# Substitutions in a Two-Helix Minibinder Against a Spirochaete Ferredoxin

## Starting design and binding site

The target is ferredoxin from *Spirochaeta thermophila*, in a sequence that may be one domain of the full protein. Ferredoxins are small iron–sulfur proteins that carry electrons.

Target sequence: MLLTCELDHVHLQQEVDPLMDLHSFLKSELRVTAVKGSCGSGYCGRCGVLIDDVFSLACMVPLFSVQQRRILTIVGFSSTPDYVDLEKGFHAEKVFPCGHCAPSRILLGHSLLVYAEHHQMDPRGIREHVAQFPCTCITPEEYTRGLVKALRFRQRRYGHY

The binder is a minibinder of 63 residues, built as two helices joined by a loop.

Starting design: MEFLRWLLEQMINQLRRTMEQLEELLREFKSEEERDETRRRARRWLRKMRRQIRRLERRIERQ

Folding the sequences together gives this model.
């Protein structure tokens, strides 16, 4: 299969096994080492990517399903204004996920901020929602404080337009 | 719970798109042997995705 997609802001055309998982493709074929995780079953939650701005676990995604889609790893996401909102929020609230969890925590956090913006989320609901996605290095309380602060940075940025 | 329901919606939409894209993928193969092998591999993928959806549905229903 000739895969045609956008990966981290770059057009990609490559012959691939269409039934290979996206996680193995990123790590083994493309050498994107910033993508973490090793379970292959969606269990550890550390292989997070964005596919058309929606958080996905790369090990749960077959390559044929990303044809003509936009894929952002933490590498491509780190160059966006949306990343800066999260980095500022996490820094201001002293939220420091470890290197194994950070890519997915940031990308999942982005998906929640996008959701909150479009659905007028009650701030009380953020903590409850993030508790459903546990992490070994930051507490739901810490993660919530960082996300709430990041949401304010995001709202300021969009509110000026 | 609202974000969890939204993620479930996204997963169901992804499954629907994956099934449509599978039909397109199958038309690209030259032989029935290649199509049959692809169908077998794809059934494993579809079961994997459906299992994740059921897992999330059960978490929502426990509330």
């Amino acid at each position: 299969m000739l895969l045609t997609c956008e990966l981290d802001h770059v057009h990609l055309q490559q012959e691939v096994d269409p039934l290979m998982d996206l996680h193995s493709f990123l790590k083994s074929e493309l050498r994107v080492t910033a993508v973490k995780g090793s379970c292959g079953s969606g269990y550890c939650g550390r292989c997070g990517v964005l596919i058309d701005d929606v958080f996905s676990l790369a090990c749960m995604v077959p390559l044929f399903s990303v044809q003509q889609r936009r894929i952002l790893t933490i590498v491509g996401f780190s160059s966006t204004p949306d990343y800066v909102d999260l980095e500022k929020g996490f820094h201001a609230e002293k939220v420091f996920p470890c290197g194994h969890c950070a890519p997915s925590r940031i990308l999942l956090g982005h998906s929640l901020l996008v959701y909150a913006e479009h659905h007028q989320m009650d701030p009380r609901g953020i903590r409850e929602h993030v508790a459903q996605f546990p992490c070994t290095c930051i507490t739901p309380e810490e993660y919530t404080r960082g996300l709430v602060k990041a949401l304010r940075f995001r709202q300021r940025r969009y509110g000026h337009y | 719970m609202e974000f969890l329901r939204w993620l479930l919606e996204q997963m169901i939409n992804q499954l629907r798109r994956t099934m449509e894209q599978l039909e397109e993928l199958l038309r690209e193969f030259k032989s029935e042997e290649e199509r049959d092998e692809t169908r077998r591999r794809a059934r494993r993928w579809l079961r994997k995705m459906r299992r994740q959806i059921r897992r999330l549905e059960r978490r929502i229903e426990r509330q």

In the starting model, helix 1 of the binder runs across two nonpolar areas of the target. Near its beginning, Phe3 sits among the target's Leu108, Ser111, Leu112, Tyr115, His129 and Phe133. Further along, Thr18, Gln21, Leu22 and Leu25 gather around the target's Phe64. On helix 2, Trp45 lies against target loop residues Leu19, Asp21 and Cys59 to Pro62, and the side chain of Lys48 hydrogen-bonds to the backbone of Gly40 and Cys59. Arg41 forms a salt bridge with the target's Asp17.

The structures and the binding outcomes below are a prediction model's presumably reasonable guesses; nothing here was measured. Each candidate was compared with the best design so far, which changed only when a candidate was predicted to bind better.

## T38F

For the T38F candidate, we would expect binding to be on par with that of the starting design, which stayed the best design so far. Thr38, on helix 2, only grazed the target's Leu19, whereas Phe38 lay firmly against it. The larger aromatic ring probably added some nonpolar contact, but small losses elsewhere, at binder residues Gln21 and Leu25, may have offset it.

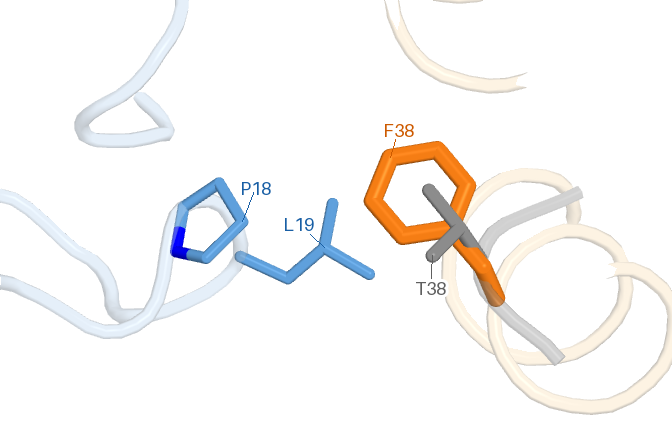
Close-up of T38F, with the old side chain in gray, the new one in orange, and target residues Pro18 and Leu19 in blue. The close-ups each come from a single predicted structure, whose polar contacts are dashed; only those that persist from model to model count as bonds in the text.

## R59I

The R59I candidate was built from the best design so far. Toward the target, it was predicted to be neither stronger nor weaker, and it was not carried forward. Arg59, near the end of helix 2, used its side chain to hydrogen-bond to the backbone of the target's Gln132. Ile59 gave up that bond but rested on the same residue, so nonpolar contact may have made up for the lost polar one.

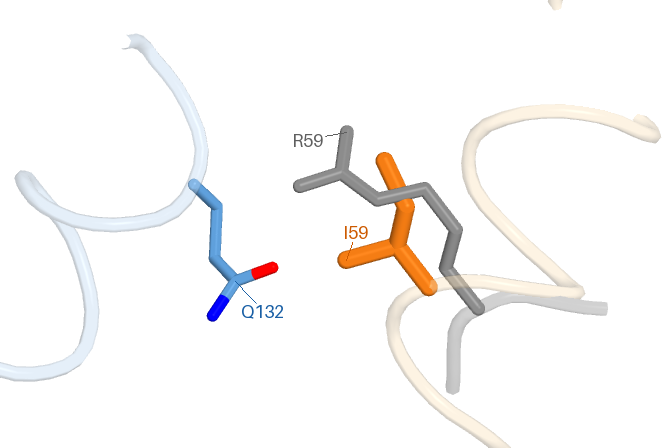
Close-up of R59I beside the target's Gln132.

## L4M

With L4M, the predicted association of the binder with the target seemed to improve, and this candidate became the best design so far. Leu4, near the start of helix 1, touched the target's Gln132 and Phe133. Met4 kept both contacts and added His129. Its longer, flexible nonpolar side chain may simply reach more of this surface.

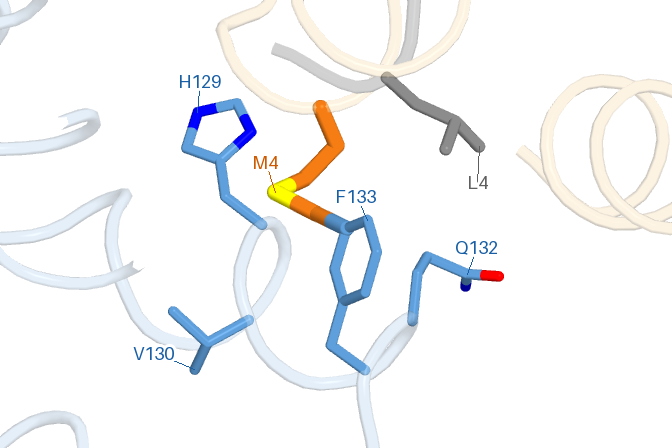
Close-up of L4M, with target residues His129, Val130, Gln132 and Phe133.

## L22K

For the L22K candidate, we would expect binding to be far weaker than that of the best design so far, which was kept. Leu22, on helix 1, had been in nonpolar contact with the target's Phe64, and Lys22 hardly met it. A few new contacts formed elsewhere on the binder, but they evidently did not compensate. A charged side chain is probably a poor partner for this aromatic ring in a nonpolar setting.

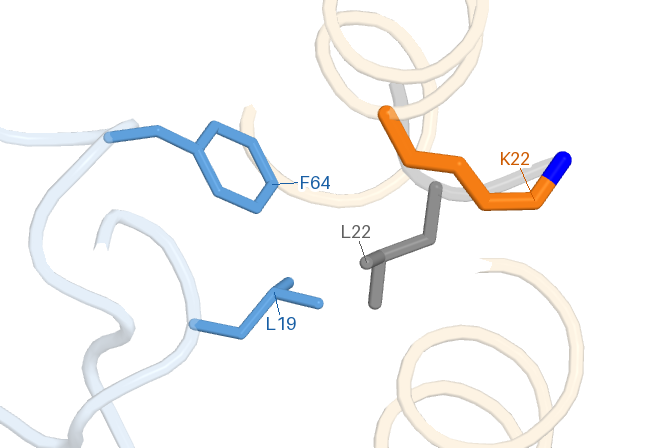
Close-up of L22K, with target residues Leu19 and Phe64.

## W6E

The W6E candidate was built from the best design so far. Toward the target, it was predicted to be neither stronger nor weaker, and it was set aside. Trp6, on helix 1, lay against the target's Tyr115. Glu6 stayed in contact with that tyrosine and also hydrogen-bonded to it. This polar contact may have replaced what the large aromatic side chain had supplied, while neighboring contacts shifted slightly.

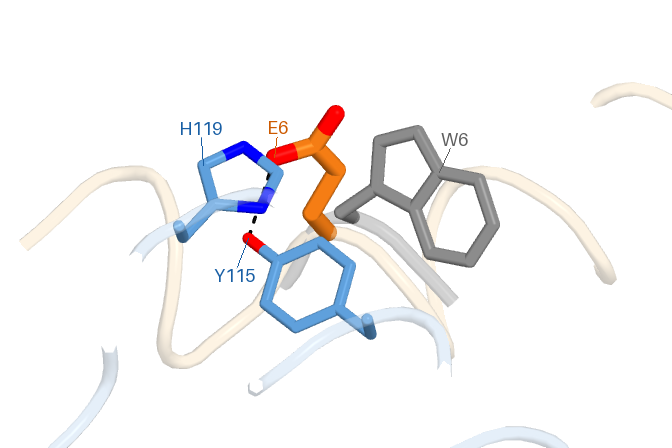
Close-up of W6E, with target residues Tyr115 and His119.

## T18I

With T18I, the predicted association seemed to hold, and the best design so far was unchanged. Thr18, in the middle of helix 1, touched the target's Pro62 and Phe64. Ile18 kept both and reached Ser65 as well. The threonine probably already filled most of the useful space, leaving a bulkier nonpolar side chain little to add.

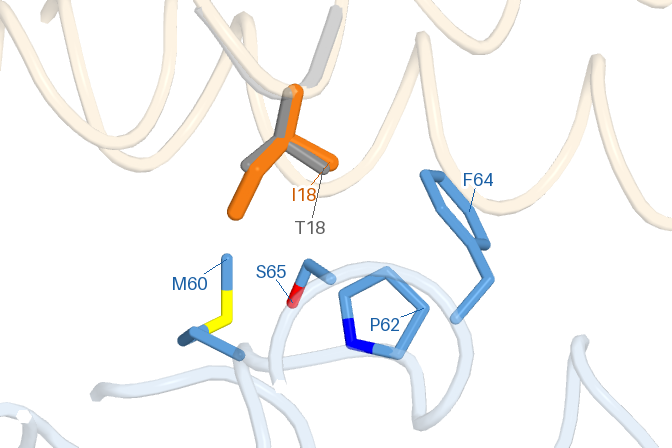
Close-up of T18I, with target residues Met60, Pro62, Phe64 and Ser65.

## R59S

For the R59S candidate, we would expect binding to be weaker than that of the best design so far, which was retained. In this model Arg59 made only loose contact with the target's Gln132 and Phe133, while Ser59 hydrogen-bonded to Gln132. The contacts therefore do not explain the decline. Since isoleucine was tolerated here, the small size of serine may matter more than the loss of charge.

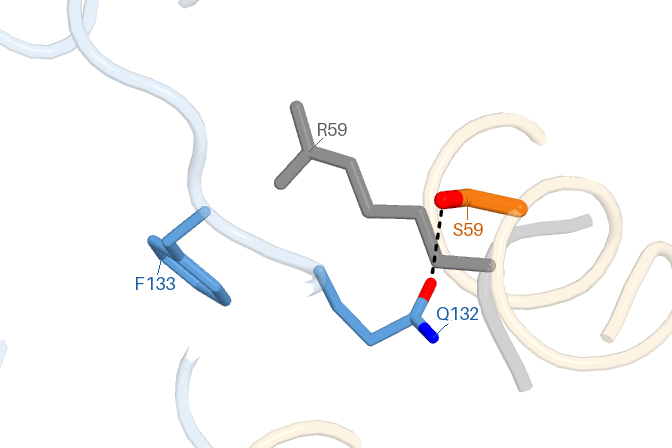
Close-up of R59S, with target residues Gln132 and Phe133.

## W45N

The W45N candidate was built from the best design so far. Toward the target, it was predicted to be the weaker binder, and it was not carried forward. The side chain of Trp45, on helix 2, hydrogen-bonded to the backbone of the target's Leu19 and covered Asp21, Met60, Val61 and Pro62. Asn45 kept only the contact with Pro62. A small polar side chain probably cannot cover the area that the broad aromatic one did.

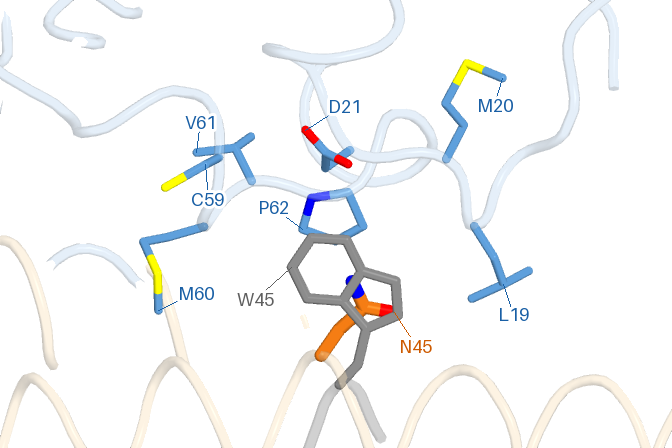
Close-up of W45N, with target residues Leu19, Met20, Asp21, Cys59, Met60, Val61 and Pro62.

## E2S

With E2S, the predicted association seemed to improve, and this candidate became the best design so far, now carrying both L4M and E2S. Residue 2, in the loop before helix 1, came only lightly near the target's Tyr115 and His129 both before and after. The contacts at this position do not account for the gain.

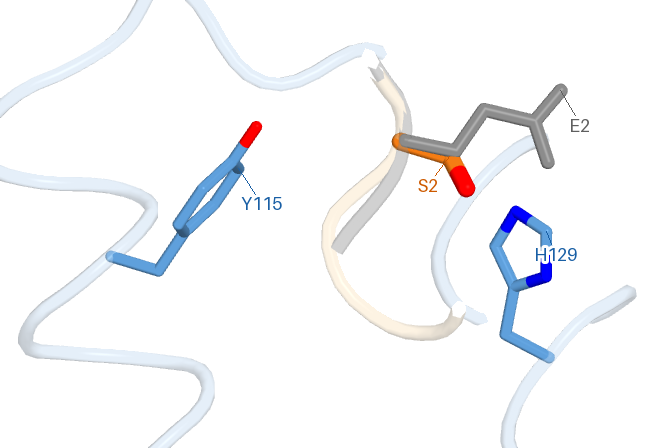
Close-up of E2S, with target residues Tyr115 and His129.

## S2D + M11K + R41K + K48M

For the S2D + M11K + R41K + K48M candidate, we would expect binding to be far weaker than that of the best design so far, which was kept. Asp2 gained contact with the target's His129. Met11 had sat against Phe55 and Leu57, but Lys11 only skimmed Phe55. Lys41 kept the salt bridge with Asp17 but lost a hydrogen bond to the backbone of Leu19. Met48 still touched Met60, without Lys48's hydrogen bonds to the backbone of Gly40 and Cys59. Placing a charge in a nonpolar area and losing polar contacts may both have contributed, but the shares cannot be separated.

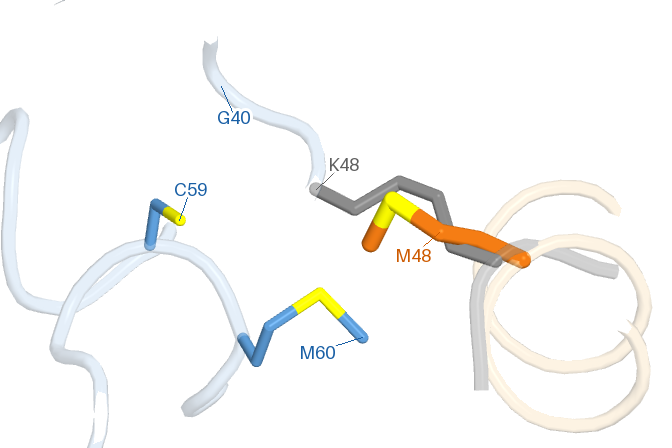
Close-up of K48M, with target residues Gly40, Cys59 and Met60.

## M49H

The M49H candidate was built from the best design so far. Toward the target, it was predicted to be the weaker binder, and it was not adopted. Met49, on helix 2, rested on the target's Pro62. His49 left that proline and hydrogen-bonded to the backbone of Met60 instead. A rigid ring may suit this spot less well than methionine's slim, flexible chain.

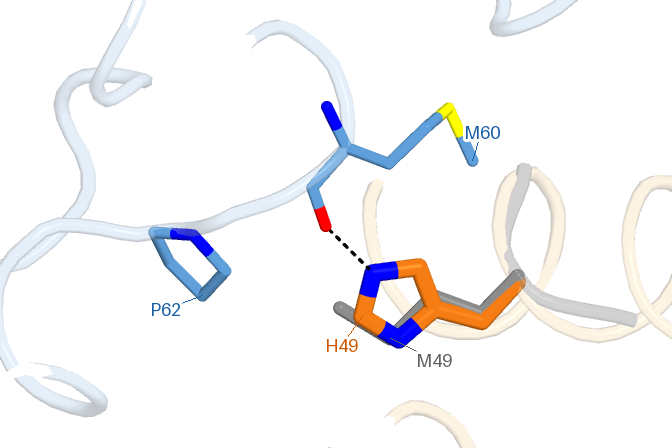
Close-up of M49H, with target residues Met60 and Pro62.

## M49W

With M49W, the predicted association seemed to deteriorate, and the best design so far stood. Trp49 made the same hydrogen bond to the backbone of the target's Met60 and, unlike histidine, also kept contact with Pro62. Lost proline contact therefore cannot be the whole story at this position. The bulk of a ring remains a possible common cause.

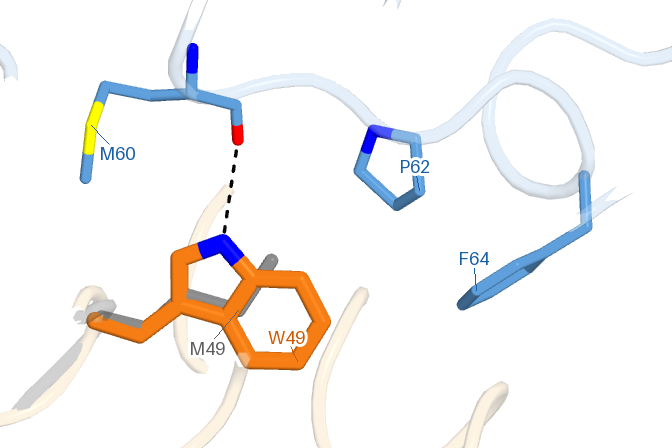
Close-up of M49W, with target residues Met60, Pro62 and Phe64.

## Q52G

For the Q52G candidate, we would expect binding to be on par with that of the best design so far, which was retained. Gln52, on helix 2, touched the target's Gly42 and Met60, while Gly52, having no side chain, scarcely met Met60. Several contacts elsewhere appeared and others vanished. The glutamine's own contribution was probably modest.

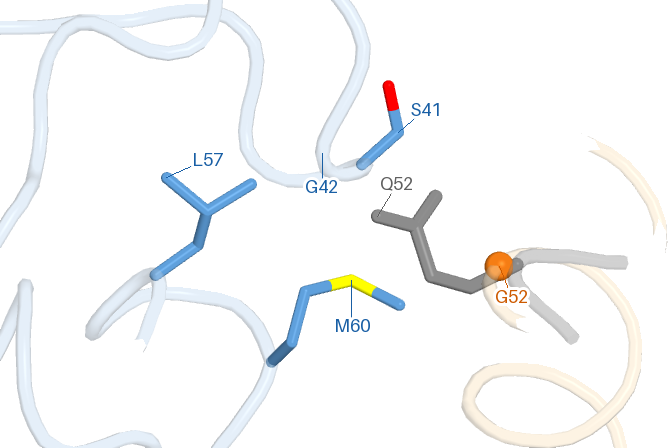
Close-up of Q52G, with target residues Ser41, Gly42, Leu57 and Met60.

## F3I + L8R + M11N + K48R

The F3I + L8R + M11N + K48R candidate was built from the best design so far. Toward the target, it was predicted to be much the weaker binder, and it was dropped. Ile3 lost the target's Ser111 but gained Ala116 and Met121. Residue 8 stayed at the edge of Gln132, and Arg48 preserved all of Lys48's contacts. Asn11 lost Met11's firm hold on Phe55 and Leu57. Polarity at position 11 is a plausible contributor, though the combination does not isolate it.

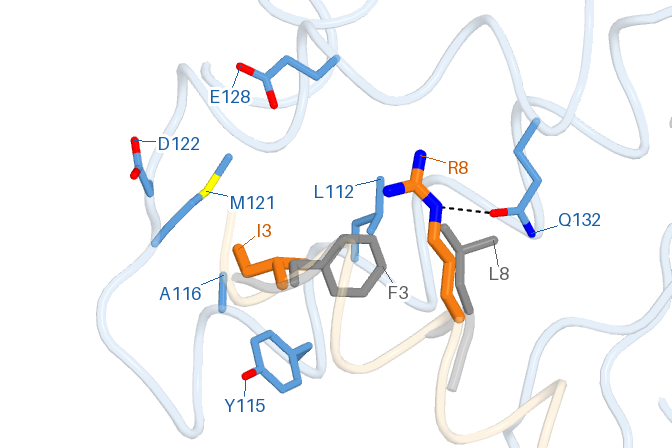
Close-up of F3I and L8R, with target residues Leu112, Tyr115, Ala116, Met121, Asp122, Glu128 and Gln132.

## M1S + L7Y + Q14M + R59L

With M1S + L7Y + Q14M + R59L, the predicted association seemed to deteriorate, and the best design so far was kept. Ser1 lost a hydrogen bond from the binder's backbone to the target's Tyr115. Tyr7 exchanged Phe133 for Phe55, Leu108 and Ser111, and Met14 gained Val54. Leu59 lost Arg59's hydrogen bond to the backbone of Gln132. With gains and losses mixed, the contacts do not single out a cause.

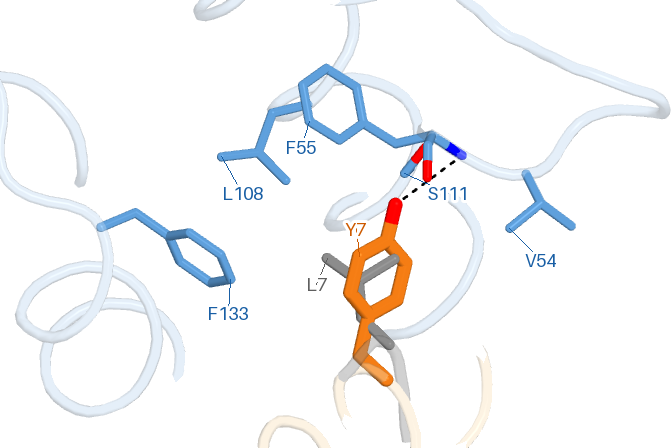
Close-up of L7Y, with target residues Val54, Phe55, Leu108, Ser111 and Phe133.

## R41T

For the R41T candidate, we would expect binding to be on par with that of the best design so far, which remained in place. Arg41, on helix 2, formed a salt bridge with the target's Asp17, hydrogen-bonded to the backbone of Leu19 and lay against that leucine. Thr41 kept only the last contact. The charged interaction probably contributed little overall.

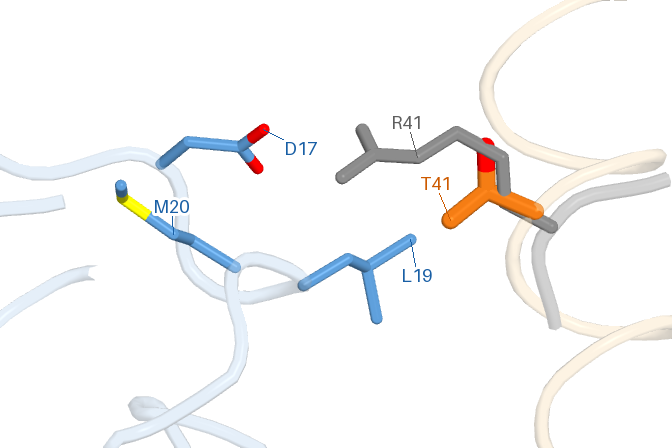
Close-up of R41T, with target residues Asp17, Leu19 and Met20.

## F3Y + M4Q + L22Y + W45Y

The F3Y + M4Q + L22Y + W45Y candidate was built from the best design so far. Toward the target, it was predicted to be much the weaker binder, and it was rejected. The old side chains covered the target around Leu112, Phe133, Phe64 and Pro62. The new ones could not be placed reliably, so their contacts cannot be read. Adding polar groups at largely nonpolar positions may have hurt, but no single substitution can be blamed.

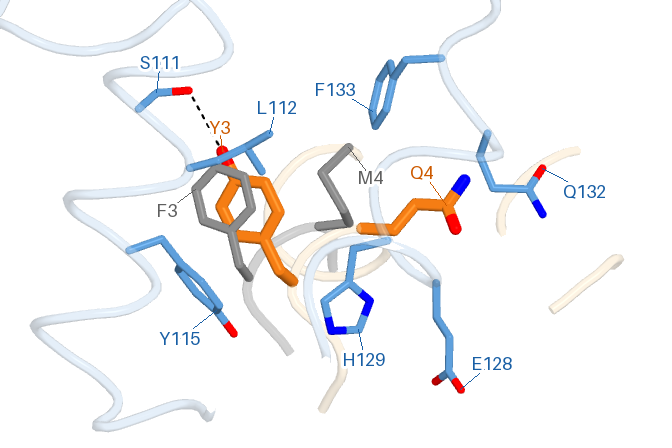
Close-up of F3Y and M4Q, with target residues Ser111, Leu112, Tyr115, Glu128, His129, Gln132 and Phe133.

## W6E + S31D + R41T + R59M

With W6E + S31D + R41T + R59M, the predicted association seemed to improve, and this candidate became the best design so far. Glu6 now only brushed the target's Tyr115, and Thr41 kept Leu19 but not the salt bridge with Asp17. Met59 lost Arg59's hydrogen bond to the backbone of Gln132, and Asp31, in the loop between the helices, had no steady target contact. The contacts do not explain the gain. W6E and R41T had each looked neutral alone, while S31D and R59M were not tested separately.

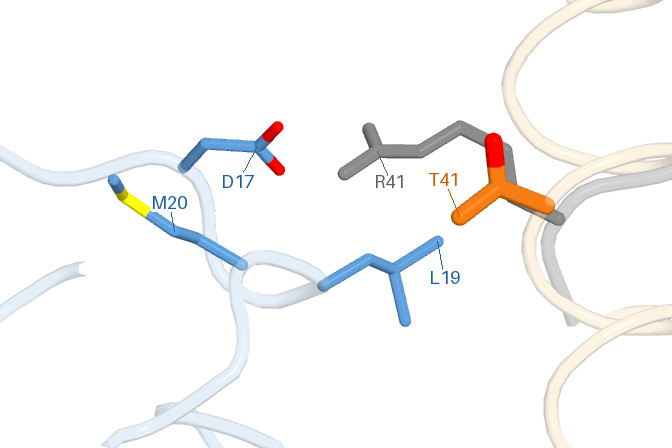
Close-up of R41T within the four-substitution candidate, with target residues Asp17, Leu19 and Met20.

## E20G

For the E20G candidate, we would expect binding to be on par with that of the best design so far, which was not replaced. Neither Glu20, on helix 1, nor Gly20 had steady contact with the target, which probably explains the small effect.

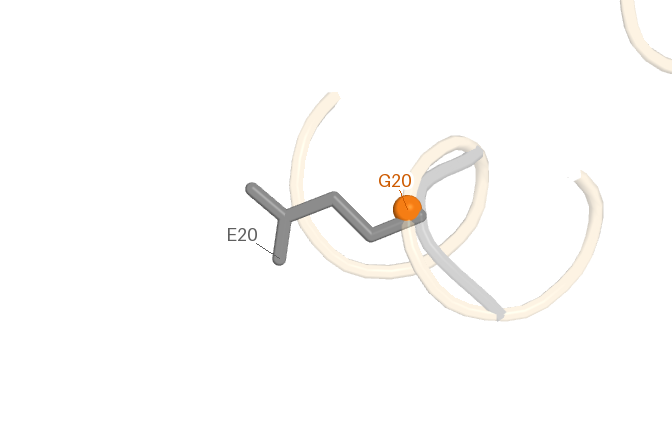
Close-up of E20G, where no target residue lies close enough to be drawn.

## Final design

The overall best was the candidate with W6E + S31D + R41T + R59M, which also carried L4M and E2S. It was predicted to bind far better than the starting design, with a confidently modelled interface.

Final design: MSFMRELLEQMINQLRRTMEQLEELLREFKDEEERDETRRTARRWLRKMRRQIRRLERMIERQ

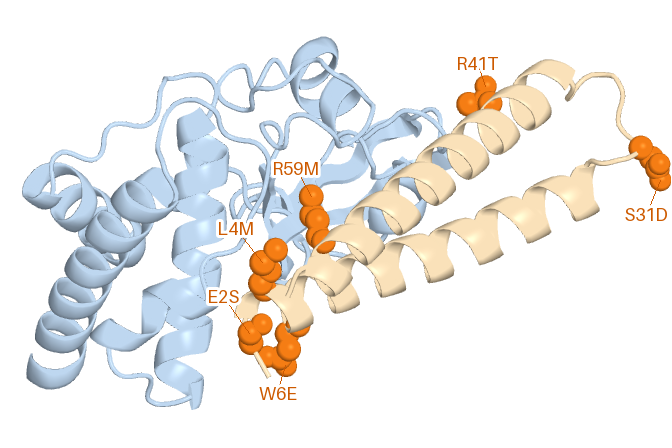
The whole final complex, with the target in pale blue, the binder in pale orange, and the side chains that differ from the start as orange spheres.

## What this target wants from a binder

The predictions favor a nonpolar face on helix 1. Leu22 should stay nonpolar against the target's Phe64, since lysine there was costly on its own. Position 4 favors methionine over leucine. Phe3 and Met11 also appear worth keeping, the latter against Leu57 and Phe133 in the final model, but their replacements were tested only in combinations.

On helix 2, Trp45 is the broad aromatic anchor over the target's Leu19, Asp21 and Met60 to Pro62, and asparagine was a poor substitute. Position 49 favors methionine over histidine or tryptophan. Lys48 is best kept for its hydrogen bonds to the backbone of Gly40 and Cys59, although its separate value was not isolated.

Other positions leave more freedom. Single substitutions at 6, 18, 20, 38, 41 and 52 were predicted to be neutral. Position 59 accepted isoleucine but not serine, and methionine there appeared in a better combination. Serine was favored over glutamate at position 2, for reasons the contacts do not show.

The main things to avoid are a charge facing Phe64, a small polar side chain in place of Trp45, and a ring at position 49. New contacts alone are a weak guide: some candidates gained them without any predicted benefit.